Interviewer: The target is a YolD-like family protein from Bacillus. Its sequence: MKFILPEHNEALRQLHLAKKIERLVLSPEQLEEFEYTIATAMSEDLALNFDLFDNRFVREITGKVGYVDHLRKEFKVKDDRGDTNFIRFADILNVKTP
The starting antibody, heavy chain and then light chain: VH: QVQLKQSDAELVKPGASVKISCKASGYPSNIYPSHWVKQKPEQGLDWIGYIDPQNGEIKYNEKFKDKVTLTADKSSSTASMHLNSLTSEDSAVYFCKRDLIFSLYWGQGTTLTVSS VL: DILMTQSHKFMSTSVGDRVSITCKASQDVGIELAWYQQKPGRSPKVLIYSGFIRSTGVPDRFTGSGSGTDFTLTISNVQSEDLTDYFCQQSYHYPLTFGVGTKLELK

Co-folded model of the target and the binder:
Amino acid sequence: MKFILPEHNEALRQLHLAKKIERLVLSPEQLEEFEYTIATAMSEDLALNFDLFDNRFVREITGKVGYVDHLRKEFKVKDDRGDTNFIRFADILNVKTP
Amino acid sequence: QVQLKQSDAELVKPGASVKISCKASGYPSNIYPSHWVKQKPEQGLDWIGYIDPQNGEIKYNEKFKDKVTLTADKSSSTASMHLNSLTSEDSAVYFCKRDLIFSLYWGQGTTLTVSS
Amino acid sequence: DILMTQSHKFMSTSVGDRVSITCKASQDVGIELAWYQQKPGRSPKVLIYSGFIRSTGVPDRFTGSGSGTDFTLTISNVQSEDLTDYFCQQSYHYPLTFGVGTKLELK
Repeated sequence: MKFILPEHNEALRQLHLAKKIERLVLSPEQLEEFEYTIATAMSEDLALNFDLFDNRFVREITGKVGYVDHLRKEFKVKDDRGDTNFIRFADILNVKTP
Repeated sequence: QVQLKQSDAELVKPGASVKISCKASGYPSNIYPSHWVKQKPEQGLDWIGYIDPQNGEIKYNEKFKDKVTLTADKSSSTASMHLNSLTSEDSAVYFCKRDLIFSLYWGQGTTLTVSS
Repeated sequence: DILMTQSHKFMSTSVGDRVSITCKASQDVGIELAWYQQKPGRSPKVLIYSGFIRSTGVPDRFTGSGSGTDFTLTISNVQSEDLTDYFCQQSYHYPLTFGVGTKLELK
């Protein structure tokens, strides 16, 4: 089931499990900062640290973005173990330099 | 902020060709596809196609595939649309549009007038 | 091609009102829908993308809702500058397609 991030003050209707994090509403300003961070890192061939929503939990991946698929709304990250991870735009909770 | 600056309005004769350009600034733009959209007065918007600078992929709306050629120049952050064999039906405002990861931006539009 | 239908070409409202503009897709587009505002002689301005995410600088009186085939743009506390044209666009499947638009005008 795909979670849809509410735009305004609507309580996350599906949060009912202990120890899980309901998907957070990100501000347009935060998304703009993430956008700049990703674009700059790709331009400079730098790794990024991602916090991702994964079925009510937060998952962390560190690696380089190799390709952005704008139709599927996802990008490919090769992590520090050499594994390929596909990250959906909608699952991103935070992006920073390691 | 991303800014998309399109080339100036064009007045051309039937049968000619024209190139409309769209230059991006503000972010490194080499990873974002450029889309093109046609708008005739008091009519809807028609998606023409896109070009993706990451891999050179181009996709055309079938109704424009014989009219339009899309190109991109990574070094200048400029996408271009070439329109051939112009007729009065090609008179319109043409927009470029960039789809970012979390947002999207439109150029200011380029008015093309095809007149005898 | 995915047909995007805005059932009302014109809608009348008053400053201060709440209005809802609808857009229906001919097949499931998930949340891959954007809403644009366009004033005469200007380029479209994105208000909402991914169905409900407000673009930077867009007032919070604009909200997007819906998924699948039925989408709504809601404008609360309508201002005089909001009396213009609104289009939806799907980005789920090529070719990308737009609604014909809804013009919001003074009652």
Structures and binding effects alike are computed here; none of them has been measured.

Interviewer: Round one makes two light-chain swaps in the second loop, CDR-L2: Phe52Ser and Ile53Val. What happens?

Designer: Predicted binding is essentially unchanged, so the starting design remains the current lead. (I number residues straight along each chain.) Light-chain Phe52 makes no lasting contact with the target, and neither does Ser52. Light-chain Ile53 only grazes target Leu31, and Val53 does the same. My inference is that side chains with so little to hold have little to lose.

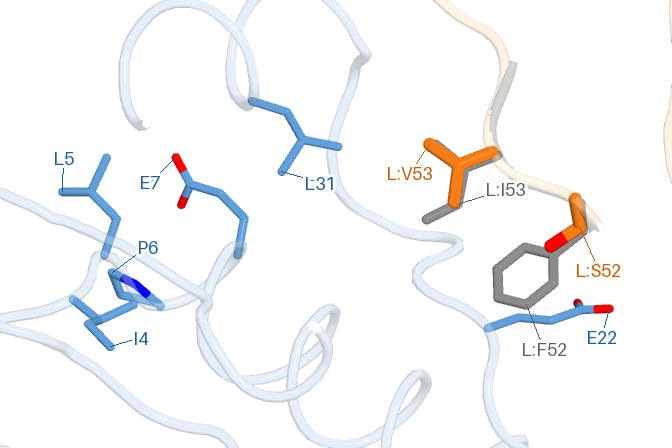
Close-up of light-chain Phe52Ser and Ile53Val near target Leu31 and Glu22, with the old side chains in gray, the new ones in orange and the target's residues in blue. Throughout, dashed lines are the polar contacts of just the one model drawn; some don't hold up in repeat predictions, and the text doesn't count them.

Interviewer: Round two takes light-chain Glu32, in CDR-L1, and makes it tyrosine: Glu32Tyr. How does that fare?

Designer: It comes out level with the current lead in the predictions, and the lead stays. That is surprising, because light-chain Glu32 forms a salt bridge with target Lys73, acid against base. Tyr32 gives that up and merely brushes target Leu71 and Arg72. Light-chain Thr56 also loses its hydrogen bond to the backbone of target Pro28, while heavy-chain Ile31 gains contact with target Ala39. The contacts don't show why the lost bridge costs so little.

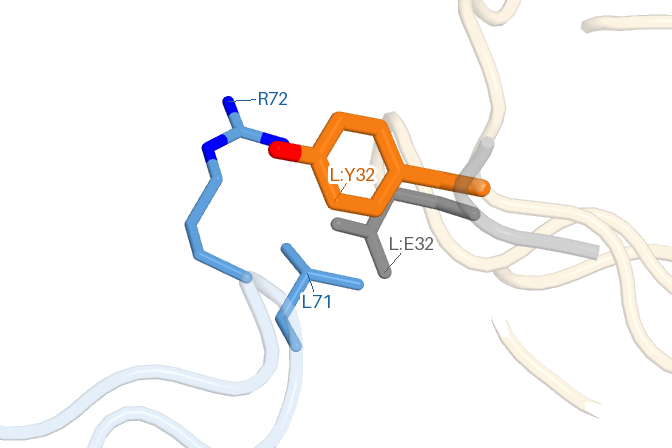
Close-up of light-chain Glu32Tyr with target Leu71 and Arg72, the old binder laid onto the new pose.

Interviewer: Round three pairs heavy-chain Pro33Ser, in CDR-H1, with light-chain Tyr92Phe, in CDR-L3. Does the lead change?

Designer: No, the predictions put the pair on a par with it, and neither swap is carried forward. Heavy-chain Pro33 rests against target His70, and the smaller Ser33 only skims it. Light-chain residue 92 touches target Leu71 lightly as either tyrosine or phenylalanine. Nearby, heavy-chain Tyr27 lets go of target Glu35 and Tyr36, while heavy-chain Pro28 picks up Tyr36 and heavy-chain Ser29 picks up Ala39. Those exchanges may offset one another.

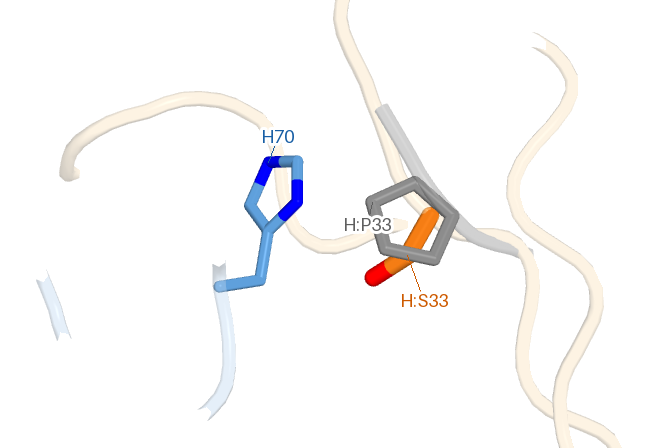
Close-up of heavy-chain Pro33Ser with target His70.

Interviewer: Round four moves to the third heavy-chain loop, CDR-H3, with Ile101Arg and Phe102His together. What do the predictions say?

Designer: A large predicted loss, so the current lead stands. In the lead, heavy-chain Ile101 lies against target Glu35, Ile38, Phe75 and Phe89. Its neighbor Phe102 sits among target Leu31, Phe34, Glu35, Ile38 and Ile92. Each also makes a backbone hydrogen bond to Glu35. With Arg101 and His102, the model can no longer place the antibody reliably, so there are no new contacts to compare. A likely reason is that a charged side chain and a more polar one suit this largely greasy surface poorly, though the round can't separate the two.

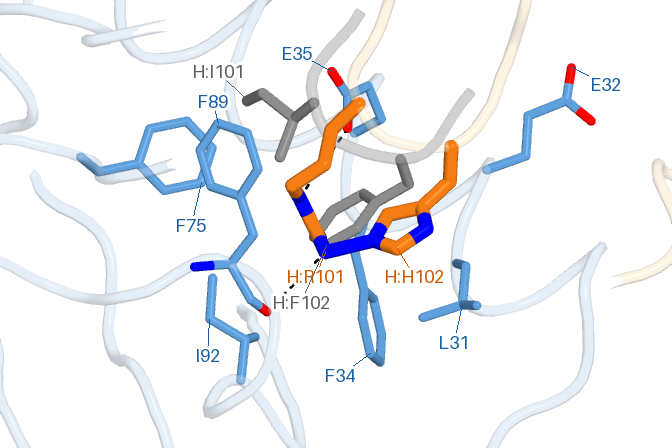
Close-up of heavy-chain Ile101Arg and Phe102His with target Leu31, Phe34, Glu35, Phe75, Phe89 and Ile92.

Interviewer: Round five has three heavy-chain swaps: Tyr27Trp and Ile31Met in CDR-H1, and Leu100Ile in CDR-H3. All keep the side chains hydrophobic. Where does it land?

Designer: Below the current lead: the trio is predicted to weaken binding, and none of it is kept. Trp27 covers target Glu35 and Tyr36 just as Tyr27 does. Met31 still meets target Met42 but loses the backbone hydrogen bond to His70, whereas Ile100 keeps its contact with Glu35 and gains a backbone bond to His70. The pose also shifts. Heavy-chain Tyr32 loses its hydrogen bond to Glu35, and heavy-chain Phe102 loses Ile38. Those knock-on losses may matter, but no single swap can be blamed.

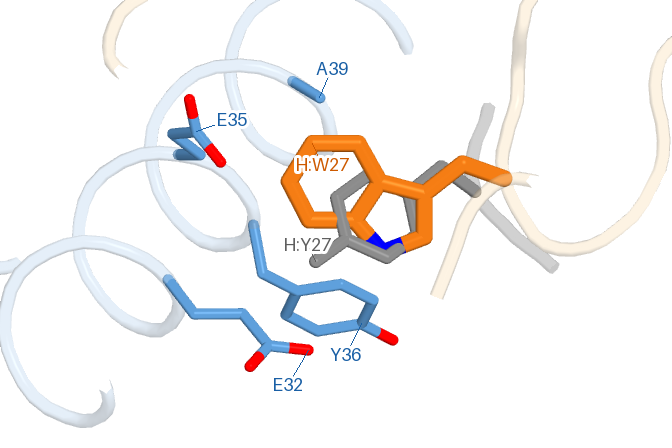
Close-up of heavy-chain Tyr27Trp with target Glu32, Glu35, Tyr36 and Ala39.

Interviewer: Round six is a single swap in CDR-H2: heavy-chain Asn55Gln. It keeps the amide and lengthens the side chain. Does that matter?

Designer: It does: this is a predicted gain, and Gln55 becomes part of the current lead. Asn55 has a hydrogen bond to target Tyr67. Gln55 instead lies along target Tyr67 and Val68, and its side chain hydrogen-bonds to the backbone of Val68. The pose moves a little, and heavy-chain Glu57 now bonds to Tyr67 as well. In exchange, heavy-chain Ile31 loses its backbone bond to His70. The extra length probably lets the same polar group reach Val68 while giving the side chain more surface to bury.

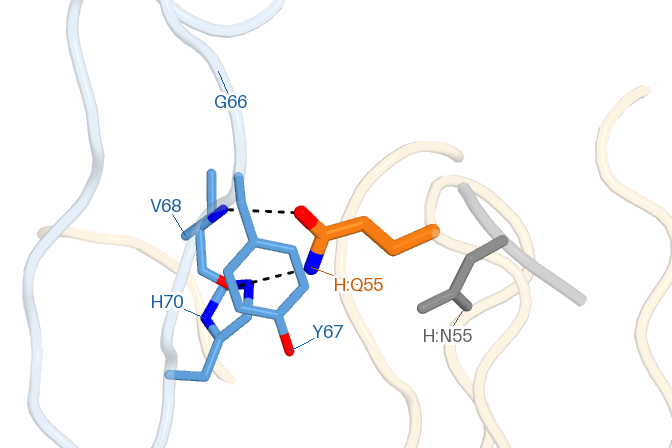
Close-up of heavy-chain Asn55Gln with target Gly66, Tyr67, Val68 and His70.

Interviewer: Round seven combines heavy-chain Tyr32Phe, in CDR-H1, with light-chain Tyr94Ser, in CDR-L3. What comes of removing those groups?

Designer: Weaker predicted binding, so the lead with Gln55 holds. Heavy-chain Tyr32 hydrogen-bonds to target Glu35 and rests on Ala39 and His70. Phe32 keeps the resting contacts, but without a hydroxyl it can't keep the bond. Light-chain Tyr94 covers target Leu71, and the small, polar Ser94 finds nothing lasting there. The pose also shifts, costing heavy-chain Gln55 its hold on Val68. Both swaps remove something, and the round doesn't say which loss counts more.

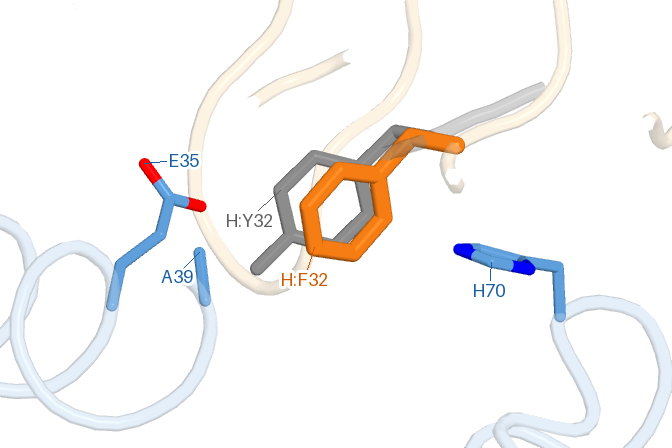
Close-up of heavy-chain Tyr32Phe with target Glu35, Ala39 and His70.

Interviewer: Round eight brings heavy-chain Gln54Phe, next door to Gln55 in CDR-H2, and light-chain Phe52Leu in CDR-L2. What is the verdict?

Designer: The pair is predicted to strengthen binding, and both swaps join the current lead. Heavy-chain Gln54 only brushes target Met42, while Phe54 settles firmly against it. On the light chain, Phe52 touches target Leu17 in this pose, and Leu52 has no steady partner. The contacts therefore point to Phe54 as the likelier source of the gain, since an aromatic ring suits a greasy methionine. That remains an inference, because the swaps were never separated.

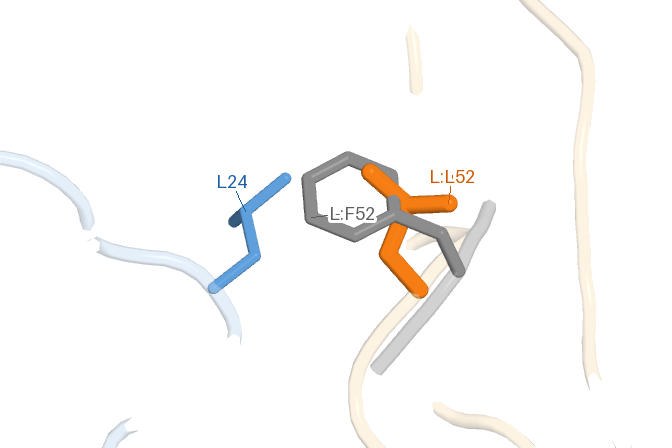
Close-up of light-chain Phe52Leu near target Leu24, the old binder laid onto the new pose.

Interviewer: Round nine returns to light-chain position 94 in CDR-L3, this time with Tyr94Thr alone. Is the result any different from serine's?

Designer: Here the predictions show no real change, and the lead keeps its tyrosine. Thr94 still rests on target Leu71, as Tyr94 does, and heavy-chain Tyr50 now reaches Leu71 too. Heavy-chain Pro28 loses target Thr40. Threonine's methyl group may be enough to keep the greasy contact that serine loses. The serine round also changed heavy-chain Tyr32, however, so the comparison isn't clean.

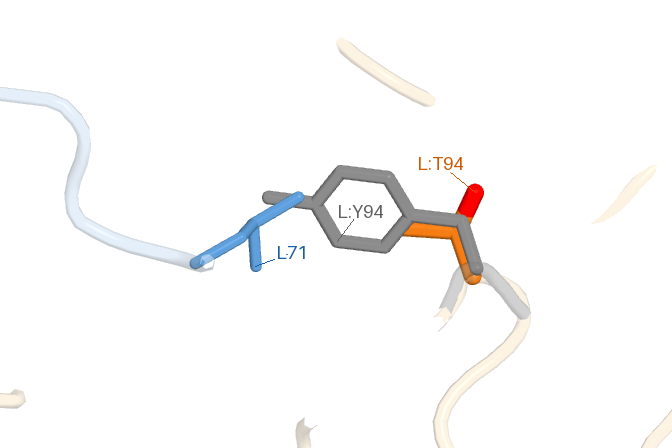
Close-up of light-chain Tyr94Thr with target Leu71, the old binder laid onto the new pose.

Interviewer: Round ten puts heavy-chain Phe102Leu, in CDR-H3, together with light-chain Ser91Tyr, in CDR-L3. Can leucine stand in for phenylalanine?

Designer: Not in this pairing: the predicted loss is large, and the lead is unchanged. Leu102 keeps target Leu31 and Phe34 and the backbone hydrogen bond to Glu35. It gives up its side-chain contacts with Glu35, Ile38 and Ile92. Light-chain Tyr91, meanwhile, gains a firmer contact with target Lys73 than Ser91 has. Leucine is greasy but smaller and not aromatic, so it probably fills less of this site. Whether Tyr91 adds to the harm can't be told.

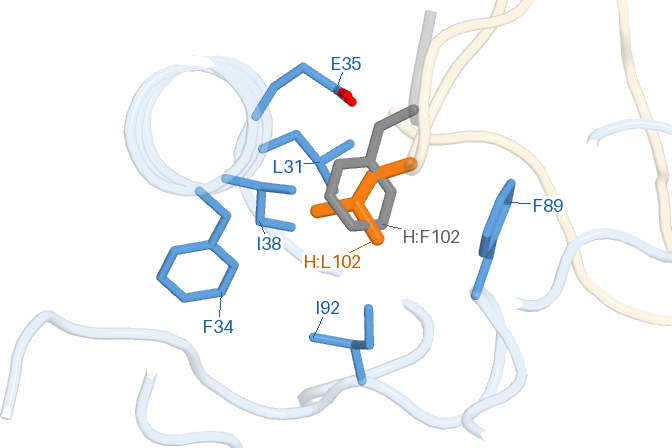
Close-up of heavy-chain Phe102Leu with target Leu31, Phe34, Glu35, Ile38, Phe89 and Ile92.

Interviewer: Round eleven carries three swaps: heavy-chain Glu57Val in CDR-H2, heavy-chain Phe102Asp in CDR-H3 and light-chain Thr56Trp in CDR-L2. How do they do together?

Designer: Far worse than the current lead, by prediction, so all three are dropped. Heavy-chain Phe102 gives up its whole greasy neighborhood, and Asp102 just skims target Glu35. Val57 loses the hydrogen bond and contact that Glu57 has with target Tyr67. Light-chain Trp56 does hold target Pro28 and adds Ser27. An acid facing another acid, where a ring had been buried, is a plausible main problem, but the lost Tyr67 contact may contribute.

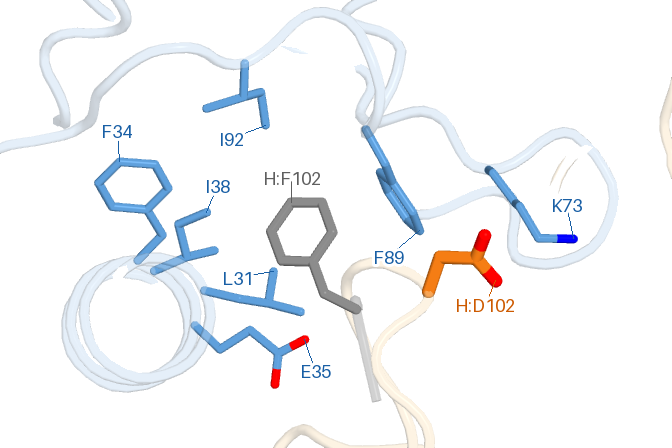
Close-up of heavy-chain Phe102Asp with target Leu31, Phe34, Glu35, Ile38, Lys73, Phe89 and Ile92.

Interviewer: Round twelve stays in CDR-H3 with two aromatic swaps on the heavy chain, Ile101Trp and Phe102Tyr. What does the extra bulk do?

Designer: The predicted result is a loss, and the lead keeps Ile101 and Phe102. Trp101 actually spreads further than Ile101, adding target Ile38, Val68 and Lys73 to Glu35, Phe75 and Phe89. Tyr102 holds Leu31 and gains Phe89, but drops its side-chain contacts with Phe34, Glu35, Ile38 and Ile92. Both backbone hydrogen bonds to Glu35 survive. Perhaps the larger tryptophan crowds residue 102, or the added hydroxyl is unwelcome there; the pairing leaves both open.

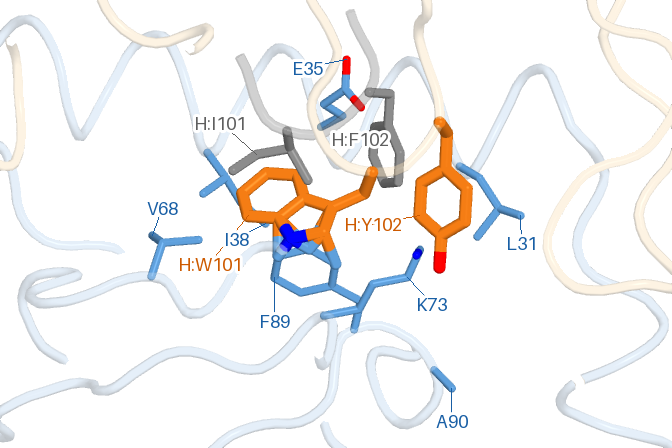
Close-up of heavy-chain Ile101Trp and Phe102Tyr with target Leu31, Glu35, Ile38, Val68, Lys73, Phe89 and Ala90.

Interviewer: Round thirteen swaps heavy-chain Asp52Thr in CDR-H2 and light-chain Leu52Val in CDR-L2. Any movement?

Designer: None to speak of in predicted binding, and the lead stays put. Heavy-chain Asp52 only grazes target His70, and Thr52 has no lasting contact. Light-chain residue 52 has none as leucine or valine. The pose still shifts: heavy-chain Tyr32 loses its hydrogen bond to Glu35, while heavy-chain Phe54 gains target Val65 and Gly66. So losing the Tyr32 bond need not lower the prediction when other contacts change too.

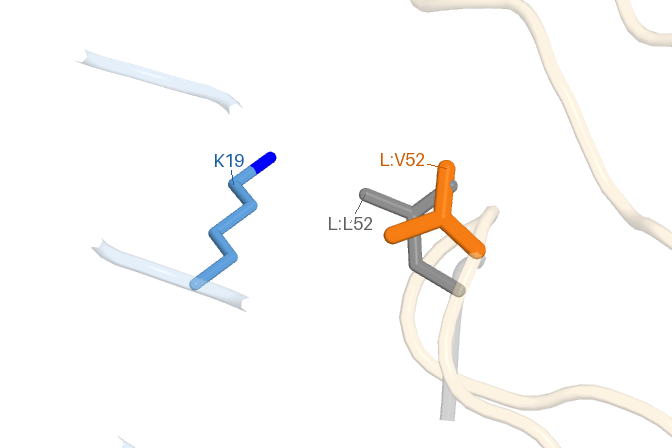
Close-up of light-chain Leu52Val near target Lys19, the old binder laid onto the new pose.

Interviewer: Round fourteen changes three heavy-chain residues: Tyr32Lys in CDR-H1, with Leu100Gly and Ile101Lys in CDR-H3. The target has acids here, so do the lysines help?

Designer: The set is predicted to weaken binding greatly, and the lead is kept. The lysines do find acids: Lys32 forms salt bridges with target Glu32 and Glu35, and Lys101 forms one with Glu35 while keeping Ile101's other contacts. But Gly100 only brushes Glu35, where Leu100 rests firmly, and Lys32 loses Ala39. The likeliest reading is that the new charge pairs don't repay the greasy surface given up, though the contacts alone don't account for so large a drop.

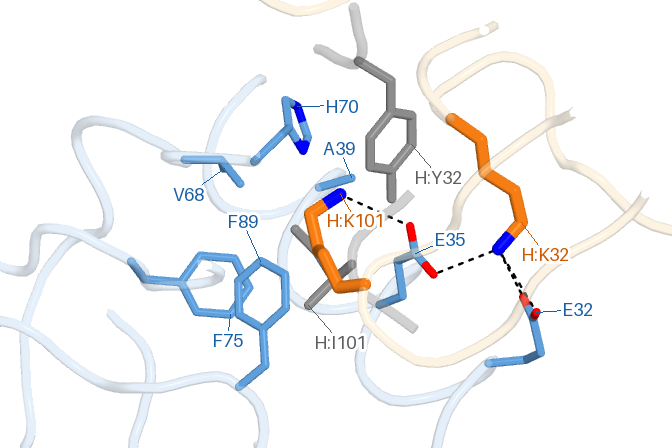
Close-up of heavy-chain Ile101Lys and Tyr32Lys with target Glu32, Glu35, Ala39, Val68, His70, Phe75 and Phe89.

Interviewer: Round fifteen has heavy-chain Ser103Phe in CDR-H3, plus light-chain Ser91Leu and Tyr94Leu in CDR-L3. What do three greasier side chains do?

Designer: They bring a predicted gain, and all three enter the current lead. Heavy-chain Ser103 only skims target Glu35, whereas Phe103 lies against Leu31, Glu32 and Glu35. Light-chain Leu91 grazes Leu71 and Lys73 just as Ser91 does, and Leu94 holds Leu71 as Tyr94 does. Heavy-chain Glu57 loses its bond to Tyr67. The clearest new contact is Phe103's, probably because a large ring covers surface that serine can't, but the three swaps came as a set.

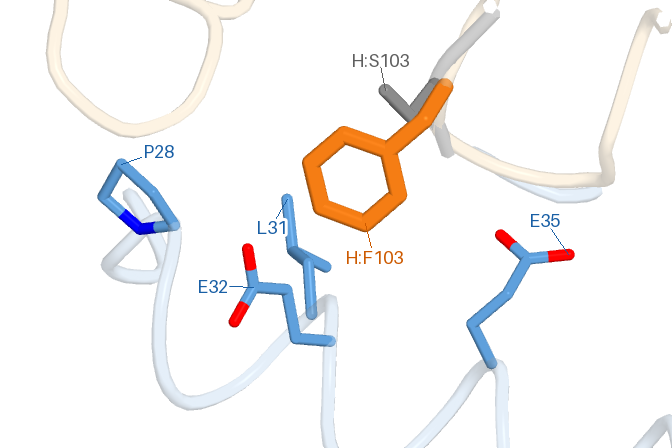
Close-up of heavy-chain Ser103Phe with target Pro28, Leu31, Glu32 and Glu35.

Interviewer: Round sixteen tries light-chain Ile53Val, in CDR-L2, on its own. Does it do anything now?

Designer: Predicted binding holds level, so isoleucine stays. Neither Ile53 nor Val53 has a lasting partner on the target. Heavy-chain Glu57 regains its hydrogen bond to target Tyr67, without a visible benefit in the prediction. Trimming one methylene from a side chain that holds nothing probably changes little.

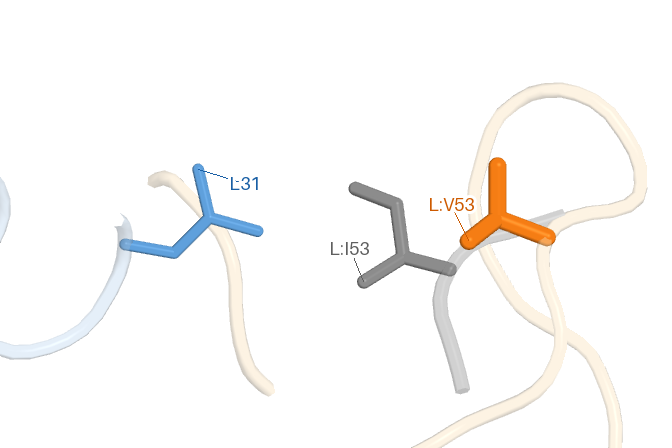
Close-up of light-chain Ile53Val near target Leu31.

Interviewer: Which design stands at the end?

Designer: The lead from round fifteen, with a large predicted gain over the start. It carries heavy-chain Gln54Phe, Asn55Gln and Ser103Phe, and light-chain Phe52Leu, Ser91Leu and Tyr94Leu.
Final design, heavy chain and then light chain: VH: QVQLKQSDAELVKPGASVKISCKASGYPSNIYPSHWVKQKPEQGLDWIGYIDPFQGEIKYNEKFKDKVTLTADKSSSTASMHLNSLTSEDSAVYFCKRDLIFFLYWGQGTTLTVSS VL: DILMTQSHKFMSTSVGDRVSITCKASQDVGIELAWYQQKPGRSPKVLIYSGLIRSTGVPDRFTGSGSGTDFTLTISNVQSEDLTDYFCQQLYHLPLTFGVGTKLELK

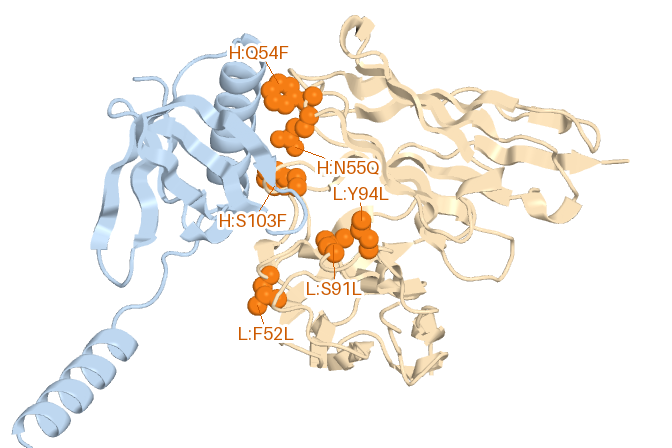
The whole final complex, with the target in pale blue, the binder in pale orange and the side chains that differ from the start as orange spheres.

Interviewer: So what does this target want from a binder?

Designer: Above all, the predictions favor a greasy heavy-chain CDR-H3. Keep phenylalanine at 102: histidine, leucine, aspartate and tyrosine all sat in losing rounds, though never alone. Keep isoleucine at 101, where arginine, lysine and tryptophan fared no better, again in company. Leucine at 100 and phenylalanine at 103 complete the patch around target Leu31 and Glu35.

In CDR-H2, glutamine at 55 has the cleanest support, as a lone swap that reaches target Val68. Phenylalanine at 54 against Met42 looks favorable, with less certainty. In CDR-H1, tyrosine at 32 can both bond to Glu35 and cover Ala39, so it is the safer choice, even if that bond isn't always decisive.

The light chain seems more forgiving. Position 94 wants something that covers Leu71, such as leucine, tyrosine or threonine; serine loses that contact. Positions 52 and 53 tolerate change, and the salt bridge from Glu32 to Lys73 looks optional.

What to avoid is putting charge or small polar groups into the CDR-H3 patch. Even lysines that find target acids there come with a large predicted loss.